Nanobody substitutions against 5-dehydro-2-deoxygluconokinase

An arginine on one of the target's helices was the landmark of this site, a long, charged side chain beside a patch of glycine, valine and leucines. The target was 5-dehydro-2-deoxygluconokinase from Enterobacterales, possibly just one domain of it, and the binder was a 118-residue nanobody. All structures here were modeled, so every effect on binding is a prediction rather than a measurement.

Target sequence: MMSTQNSLDVVTLGEAMAMFVAAQTGDLAEVESFTKRIAGAELNVAIGLARLGLNVGWVSRIGNDSFGRFTLQQLAKEGVNAQRVTVDGRYPTGFQLKSKNTDGTDPSVEYFRKGSAASHLSTADFDRDYFAGARTCT

Starting nanobody: EVQLVESGGGLVQPGGSLRLSCTASGMISSLNFMGWYRQAPGNQRELAATIDSSGTGYYADSVKGRFTISRDKNTVYLQMNSLKPEDTAVYYCHLLDYSTDSGGSEYWGQGTQVTVSS

The two are predicted to dock like this:
């Protein structure tokens, strides 16, 4: 049986957040419906590379909560290796709200990630064998 | 709508070099990948090289060390050195414009023939 670790092209490390994208324009305080998406700069790179056909691993900490489960489901859906994602029940998974603009300006973003599980990433989360098996780390 | 404008390609002897370029016109997000897929006759289209918006390049094993991808904003370049007959294919510029609001959008160029033959 071949090891899956032998096939990673890229490993990334970063925070995942649940992102609620406004379904209507206007002040986020007044928006009543949202579409839930996965967010995180390094995670978005991982997902993009996986969609391009590369074998990608991602390292992070997530909470023992619905946003953490959502993150794992999205990683599985996109084929991103999650073997080094730690569920840390002490802290929540972060989230954010993103506005909808129709005039071409950048949307506003409000972050709710202070004290998140991913804010506690440390050298202990750096697994030498996992990263050594990859051709590129970002 | 985003459009990809390609240039480069042609006929070259084994061991020769070619340089491809591709420019994305229109609005694209700050998170994107641009690069080339290639398709030889009778084969599936396969990724040759791609580059992310920060300038990090990613390569198929079959071209690693011979091809170099680089970018200047929305224009990408593929320097193809030490070309082999196996590199003969139509090369398609590809953009993955990854948007967090609805997933990603893919865009394809018209394709550019590269032929490596004596």
């Amino acid at each position: 049986m071949m090891s899956t670790q032998n096939s990673l092209d890229v490993v990334t490390l970063g925070e995942a957040m649940a992102m609620f994208v406004a379904a209507q324009t206007g002040d986020l305080a007044e928006v009543e419906s949202f579409t839930k998406r996965i967010a995180g700069a390094e995670l978005n790179v991982a997902i993009g590379l996986a969609r391009l056909g590369l074998n990608v691993g991602w390292v992070s900490r997530i909470g023992n909560d619905s946003f953490g489960r959502f993150t794992l489901q999205q990683l599985a859906k996109e084929g991103v290796n999650a073997q080094r994602v730690t569920v840390d029940g002490r802290y929540p998974t972060g989230f954010q709200l993103k506005s909808k603009n129709t005039d071409g300006t950048d949307p506003s973003v409000e972050y709710f990630r202070k004290g998140s599980a991913a804010s506690h990433l440390s050298t202990a989360d750096f697994d030498r064998d996992y990263f050594a098996g990859a051709r590129t780390c970002t | 709508e985003v459009q990809l404008v390609e240039s480069g390609g042609g006929l070259v002897q084994p061991g020769g070099s070619l340089r491809l370029s591709c420019t994305a016109s229109g609005m694209i997000s700050s998170l994107n990948f641009m690069g080339w897929y290639r398709q030889a006759p009778g084969n599936q289209r396969e990724l040759a090289a791609t580059i992310d918006s920060s300038g990090t390049g990613y390569y198929a094993d079959s071209v690693k060390g011979r091809f170099t991808i680089s970018r200047d904003k929305n224009t990408v370049y593929l320097q193809m050195n030490s070309l082999k007959p196996e590199d003969t294919a139509v090369y398609y510029c590809h953009l993955l414009d990854y948007s967090t609001d609805s997933g990603g959008s893919e865009y394809w160029g018209q394709g550019t023939q590269v032929t490596v033959s004596s």

Numbering runs sequentially along each chain, with no antibody scheme. That arginine was Arg51. In the starting model, the binder's Phe33 (CDR1) and Leu96 (CDR3) covered the nonpolar patch next to it, and Tyr58 (CDR2) lay against the target's Val10, Leu49 and Leu54. From the framework, Tyr37 and Leu47 met the target's Leu52 and Leu54 respectively, and Asp61 formed a salt bridge with its Arg135. Each trial was compared with the baseline, meaning the best design up to that point. Substitutions always refer to the binder.

Trial 1. Y98R and T100I changed CDR3, where Tyr98 rested on the target's Asn44 and Thr100 only grazed it. The pair was predicted to destabilize the complex. The variant could not be placed with confidence, so its contacts were unknown. Trading an aromatic ring for a positive charge near the target's Arg51 may have been unfavorable, but the two substitutions were not separated.

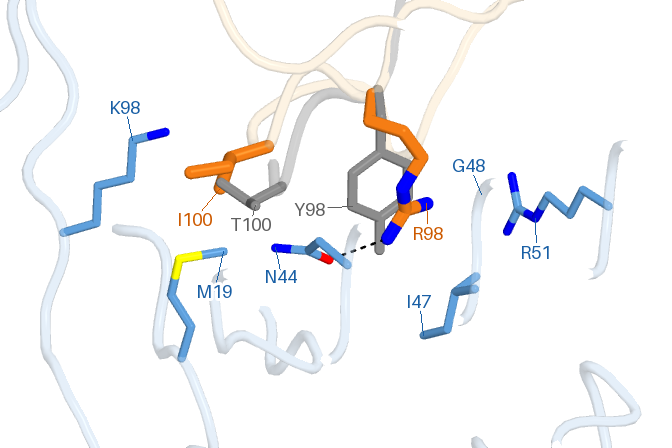
Y98R and T100I near the target's Asn44, Ile47 and Arg51, with old side chains in gray, new ones in orange and target residues in blue. In every panel, a dashed line is a polar contact in that particular model; the text counts only contacts that most of the models share.

Trial 2. L96H replaced the CDR3 leucine that lay over the target's Gly48 and Leu52. The predicted loss was large, and no reliable pose emerged. A glycine leaves a shallow hollow on a helix that a leucine can fill, and the flat, more polar histidine ring probably suited it poorly.

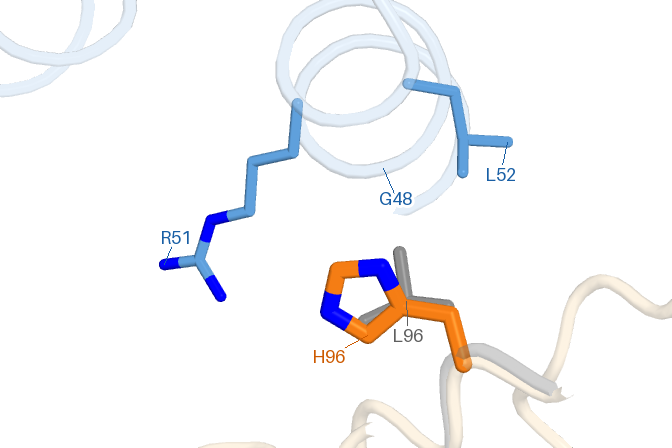
L96H, laid onto the baseline pose, with the target's Gly48, Arg51 and Leu52.

Trial 3. L31D in CDR1 came with G104I in CDR3. Leu31 had leaned on the target's Asn44, while Gly104 made marginal contact with Arg51. Together they were expected to hurt, and the binder's position became uncertain. Aspartate offers less nonpolar surface than leucine, and isoleucine restricts a backbone that glycine leaves flexible, so either could have been responsible.

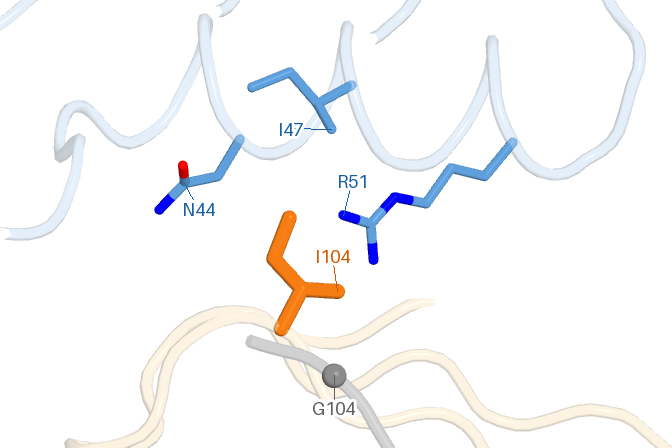
G104I with the target's Asn44, Ile47 and Arg51.

Trial 4. L96I and D101E were both conservative CDR3 substitutions, at residues touching the target's Gly48 and Leu52 (Leu96) and Val21 (Asp101). The predicted effect was strongly negative, with no dependable model of the complex. Isoleucine branches closer to the backbone than leucine and may have fitted the hollow badly. That would agree with trial 2, although the longer acid at 101 could also have contributed.

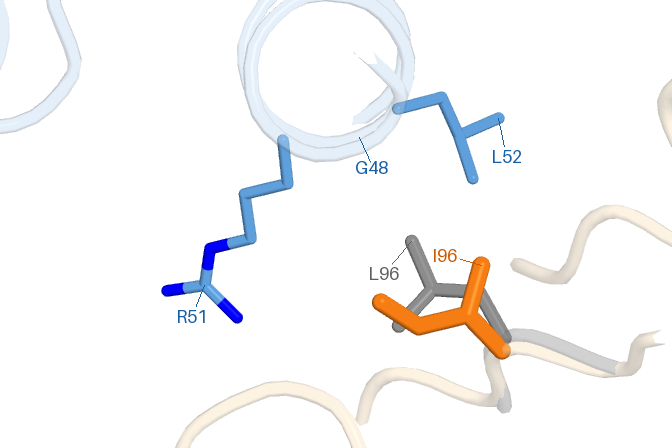
L96I, superimposed on the baseline pose, beside the target's Gly48, Arg51 and Leu52.

Trial 5. F33I exchanged the CDR1 ring that spanned the target's Val45, Gly48, Leu49 and Leu52. On its own, this was expected to reduce affinity sharply. The modeling no longer settled on a pose. Since isoleucine is also hydrophobic, the patch probably needed the breadth and flat shape of phenylalanine as well as its nonpolar character.

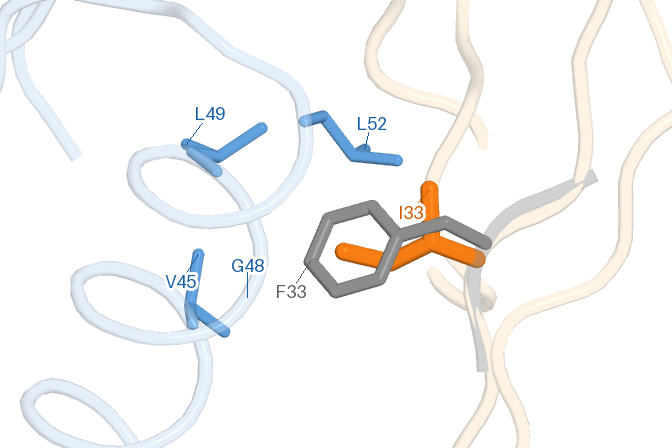
F33I, laid onto the baseline pose, against the target's Val45, Gly48, Leu49 and Leu52.

Trial 6. D52F in CDR2 and G104Y in CDR3 put aromatic rings at the edges of the interface, where Asp52 had brushed the target's Val45 and Gly104 its Arg51. The result was a large predicted loss, without a trustworthy pose. One or both rings may have been too bulky, since light contact does not necessarily mean there is room to spare.

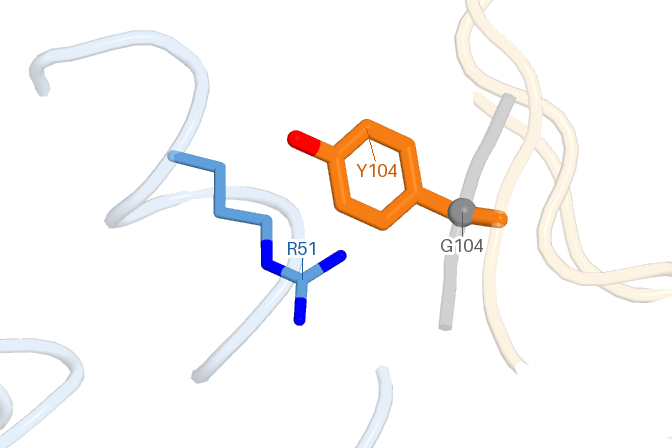
G104Y, overlaid on the baseline pose, next to the target's Arg51.

Trial 7. D97Q altered a CDR3 residue that had no lasting contact with the target. It was predicted to stabilize the complex substantially, and it entered the baseline. Gln97 made no lasting contact either, so direct interactions did not explain the gain. Removing a charge near the base of CDR3 may have let the loop adopt a more suitable shape.

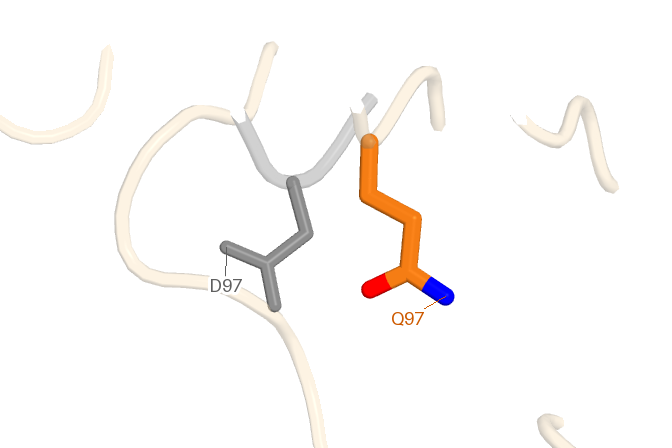
D97Q, with no target residue close enough to be drawn.

Trial 8. L31K, Y58M and G103Y touched all three CDRs. In the new baseline, Leu31 sat on the target's Asn44, Tyr58 lay across Val10, Leu49, Thr136 and Thr138, and the backbone of Gly103 hydrogen-bonded to Arg51. The combination was expected to hurt badly, and its placement was unreliable. Losing the broad ring at 58 was a plausible cause, but so were the added charge at 31 and the bulk at 103.

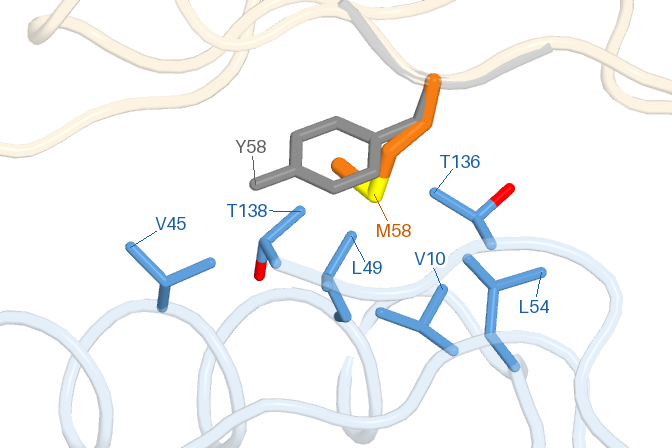
Y58M, laid onto the baseline pose, among the target's Val10, Leu49, Thr136 and Thr138.

Trial 9. S102T and G103E changed neighboring CDR3 residues whose backbones both hydrogen-bonded to the target's Arg51. The predicted effect was positive, and both were carried forward. Thr102 and Glu103 kept those backbone bonds and added no side-chain contact, leaving the gain without a clear explanation. A negative charge near the arginine or a stiffer loop might have helped.

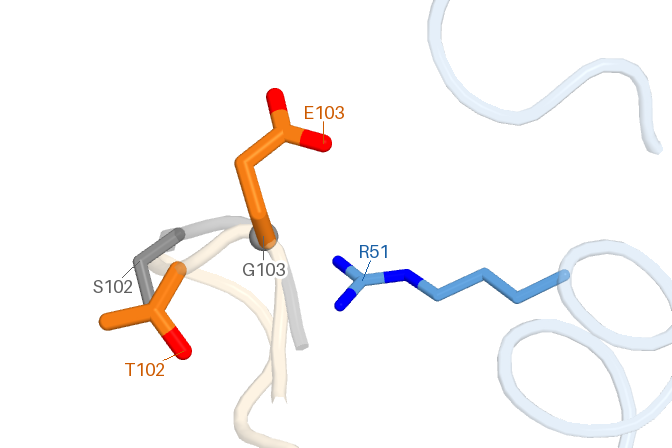
S102T and G103E beside the target's Arg51.

Trial 10. F33L, Y58E and L96Y replaced the main nonpolar contacts at once. Phe33 had covered the target's Val45, Gly48, Leu49 and Leu52, Leu96 had shared Gly48 and Leu52, and Tyr58 had reached Val10, Leu49, Thr136 and Thr138. The set was predicted to destabilize the complex severely. No convincing pose remained. A smaller residue at 33, a larger one at 96 and a charge against a mostly nonpolar surface could each have spoiled the fit.

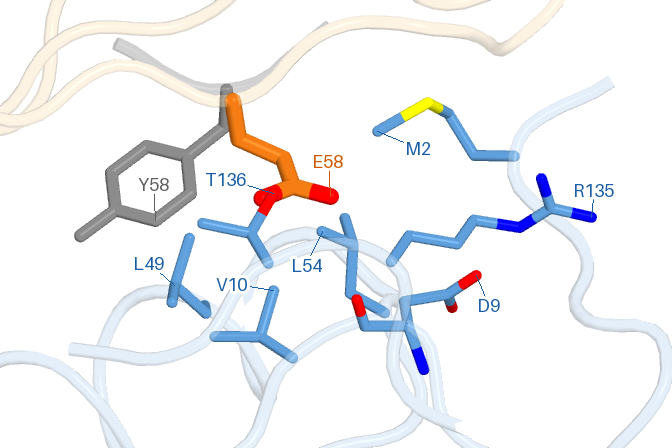
Y58E, superimposed on the baseline pose, near the target's Val10, Leu49, Leu54 and Thr136.

Trial 11. F33M and Y58L swapped the rings over the target's Val45-to-Leu52 patch and its adjoining Val10 surface for aliphatic side chains. A large predicted loss followed. The binder moved to a different pose, with Met33 on the target's Ala76 and Leu58 on Gln73. As in trial 5, hydrophobicity alone seemed unable to hold the original site, though the share of each substitution was unknown.

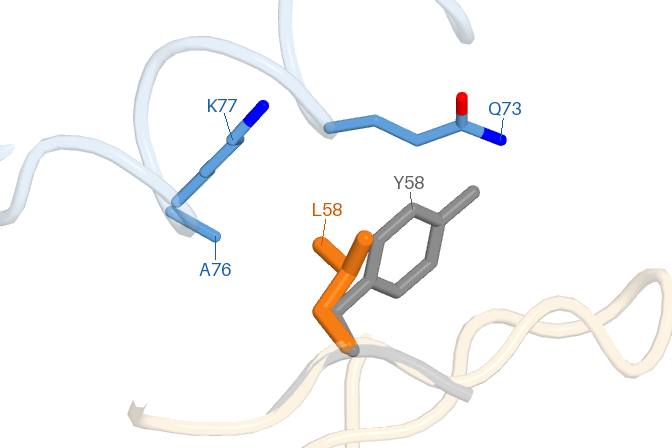
Y58L, with the old binder laid onto the new pose, near the target's Gln73, Ala76 and Lys77.

Trial 12. S99V replaced a CDR3 serine whose backbone hydrogen-bonded to the target's Arg51. This was expected to reduce affinity greatly. Val99 made no steady contact, and its neighbor Thr100 let go of the target's Ile38 and Ile47. The framework's Tyr37 and Leu47 regained their starting contacts, evidently without compensating. Valine has the same backbone atoms as serine, so its branched side chain probably disturbed the loop shape that presented them.

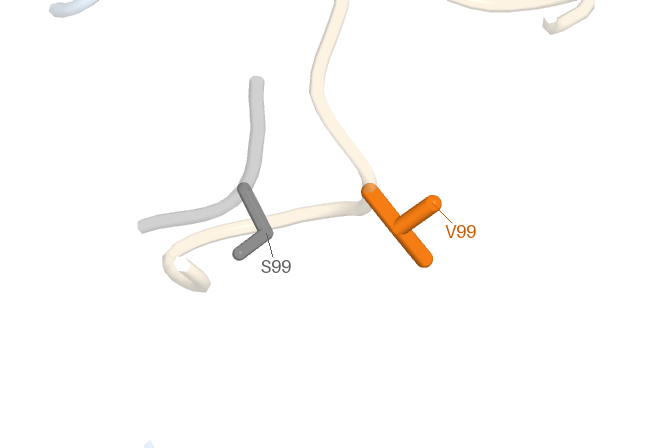
S99V, with no target residue near enough to be shown.

Trial 13. T100E changed the CDR3 threonine that hydrogen-bonded to the backbone of the target's Ile38 and nestled against Ile38 and Ile47. The predicted effect was markedly negative. Glu100 lay on the target's Met19 instead, Ser99 and Thr102 lost their backbone bonds to Arg51, and Asp101 lost its salt bridge with Arg37. The same framework contacts returned as in trial 12. Threonine offers a hydroxyl and a methyl at short range, and a long, charged replacement apparently dislodged the loop.

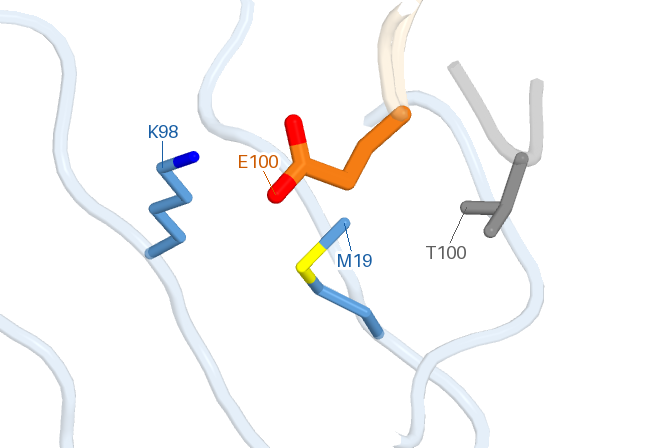
T100E, with the old binder laid onto the new pose, near the target's Met19 and Lys98.

Trial 14. D101Q, T102E and G104S all fell in CDR3. Asp101 had formed a salt bridge with the target's Arg37, Thr102 had bonded to Arg51 through its backbone, and Gly104 had skimmed Arg51. The trio was expected to enhance affinity and joined the baseline. Gln101 hydrogen-bonded to the backbone of the target's Lys36 and Ile38 and lay against Arg37, Phe70 and Gln74. Glu102 took over the salt bridge while keeping the backbone bond, and Ser104 remained peripheral. Tyr98 gained contact with the target's Ile47, while Glu103 lost its bond to Arg51. Moving the acid along by one residue probably freed position 101 for an amide that could pair with the strand, though no substitution was tested alone.

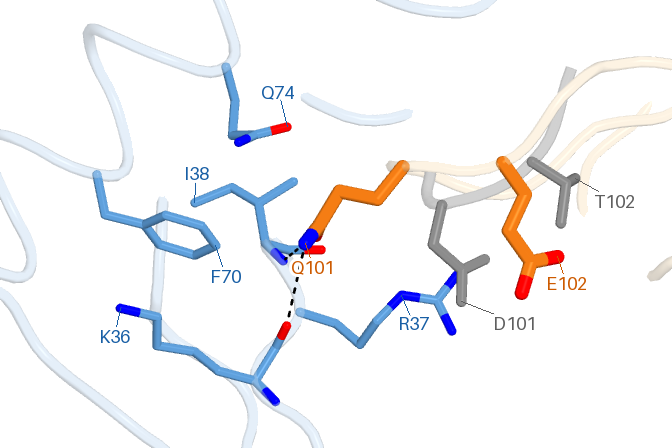
D101Q and T102E with the target's Lys36, Arg37, Ile38, Phe70 and Gln74.

Trial 15. S104R lengthened the CDR3 residue that lightly touched the target's Arg51. It was predicted to destabilize the complex heavily, and the pose became uncertain. Repulsion from Arg51 may have played a part. Bulk was the simpler inference, because isoleucine and tyrosine here had also appeared in predicted losses, albeit with other substitutions, whereas serine had been accommodated.

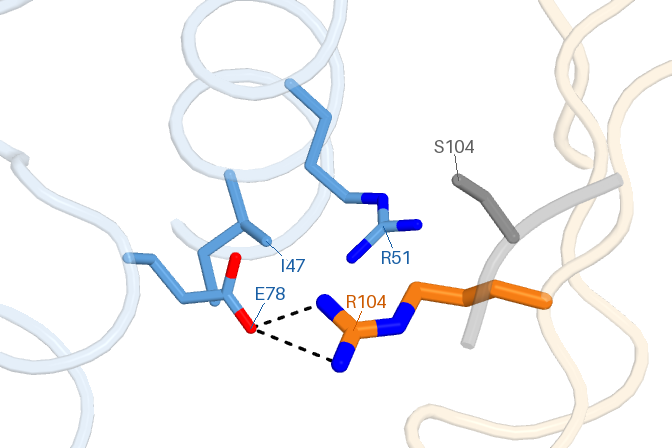
S104R near the target's Ile47, Arg51 and Glu78.

The best design overall came from trial 14 and differed from the start by D97Q, D101Q, S102E, G103E and G104S. It showed a large predicted gain over the starting nanobody, with a confidently modeled interface.

Final nanobody: EVQLVESGGGLVQPGGSLRLSCTASGMISSLNFMGWYRQAPGNQRELAATIDSSGTGYYADSVKGRFTISRDKNTVYLQMNSLKPEDTAVYYCHLLQYSTQEESSEYWGQGTQVTVSS

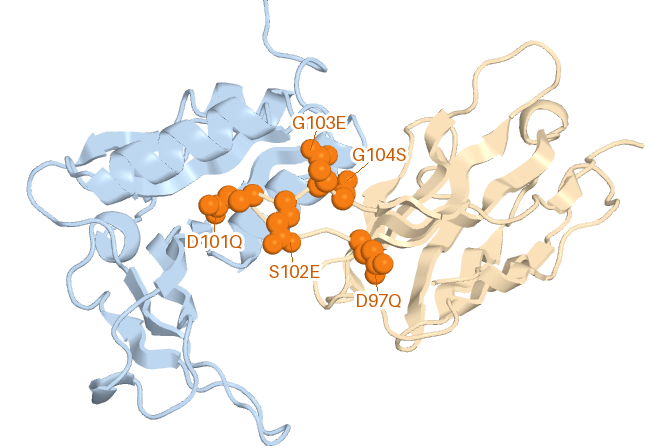
The whole final complex, with the target in pale blue, the binder in pale orange and side chains that differ from the start as orange spheres.

For this target, the predictions favored close-fitting nonpolar cover on the helix, with Phe33 over the target's Val45, Gly48, Leu49 and Leu52, and Leu96 beside it. Tyr58 extended that cover toward Val10, Leu31 and Tyr98 met Asn44, and Asp61 paired with Arg135, although none of these was tested singly. In CDR3, they favored glutamine over aspartate at 97, a small serine at 99 with its backbone bonded to the target's Arg51, and a compact threonine at 100 against Ile38. The preferred loop continued with an amide at 101 bonded to the target's strand, an acid at 102 for Arg37, and a small residue at 104. The predictions argued against aliphatic replacements for the ring at 33, reshaping the leucine at 96, branching at 99, a long acid at 100, and bulk or positive charge at 104.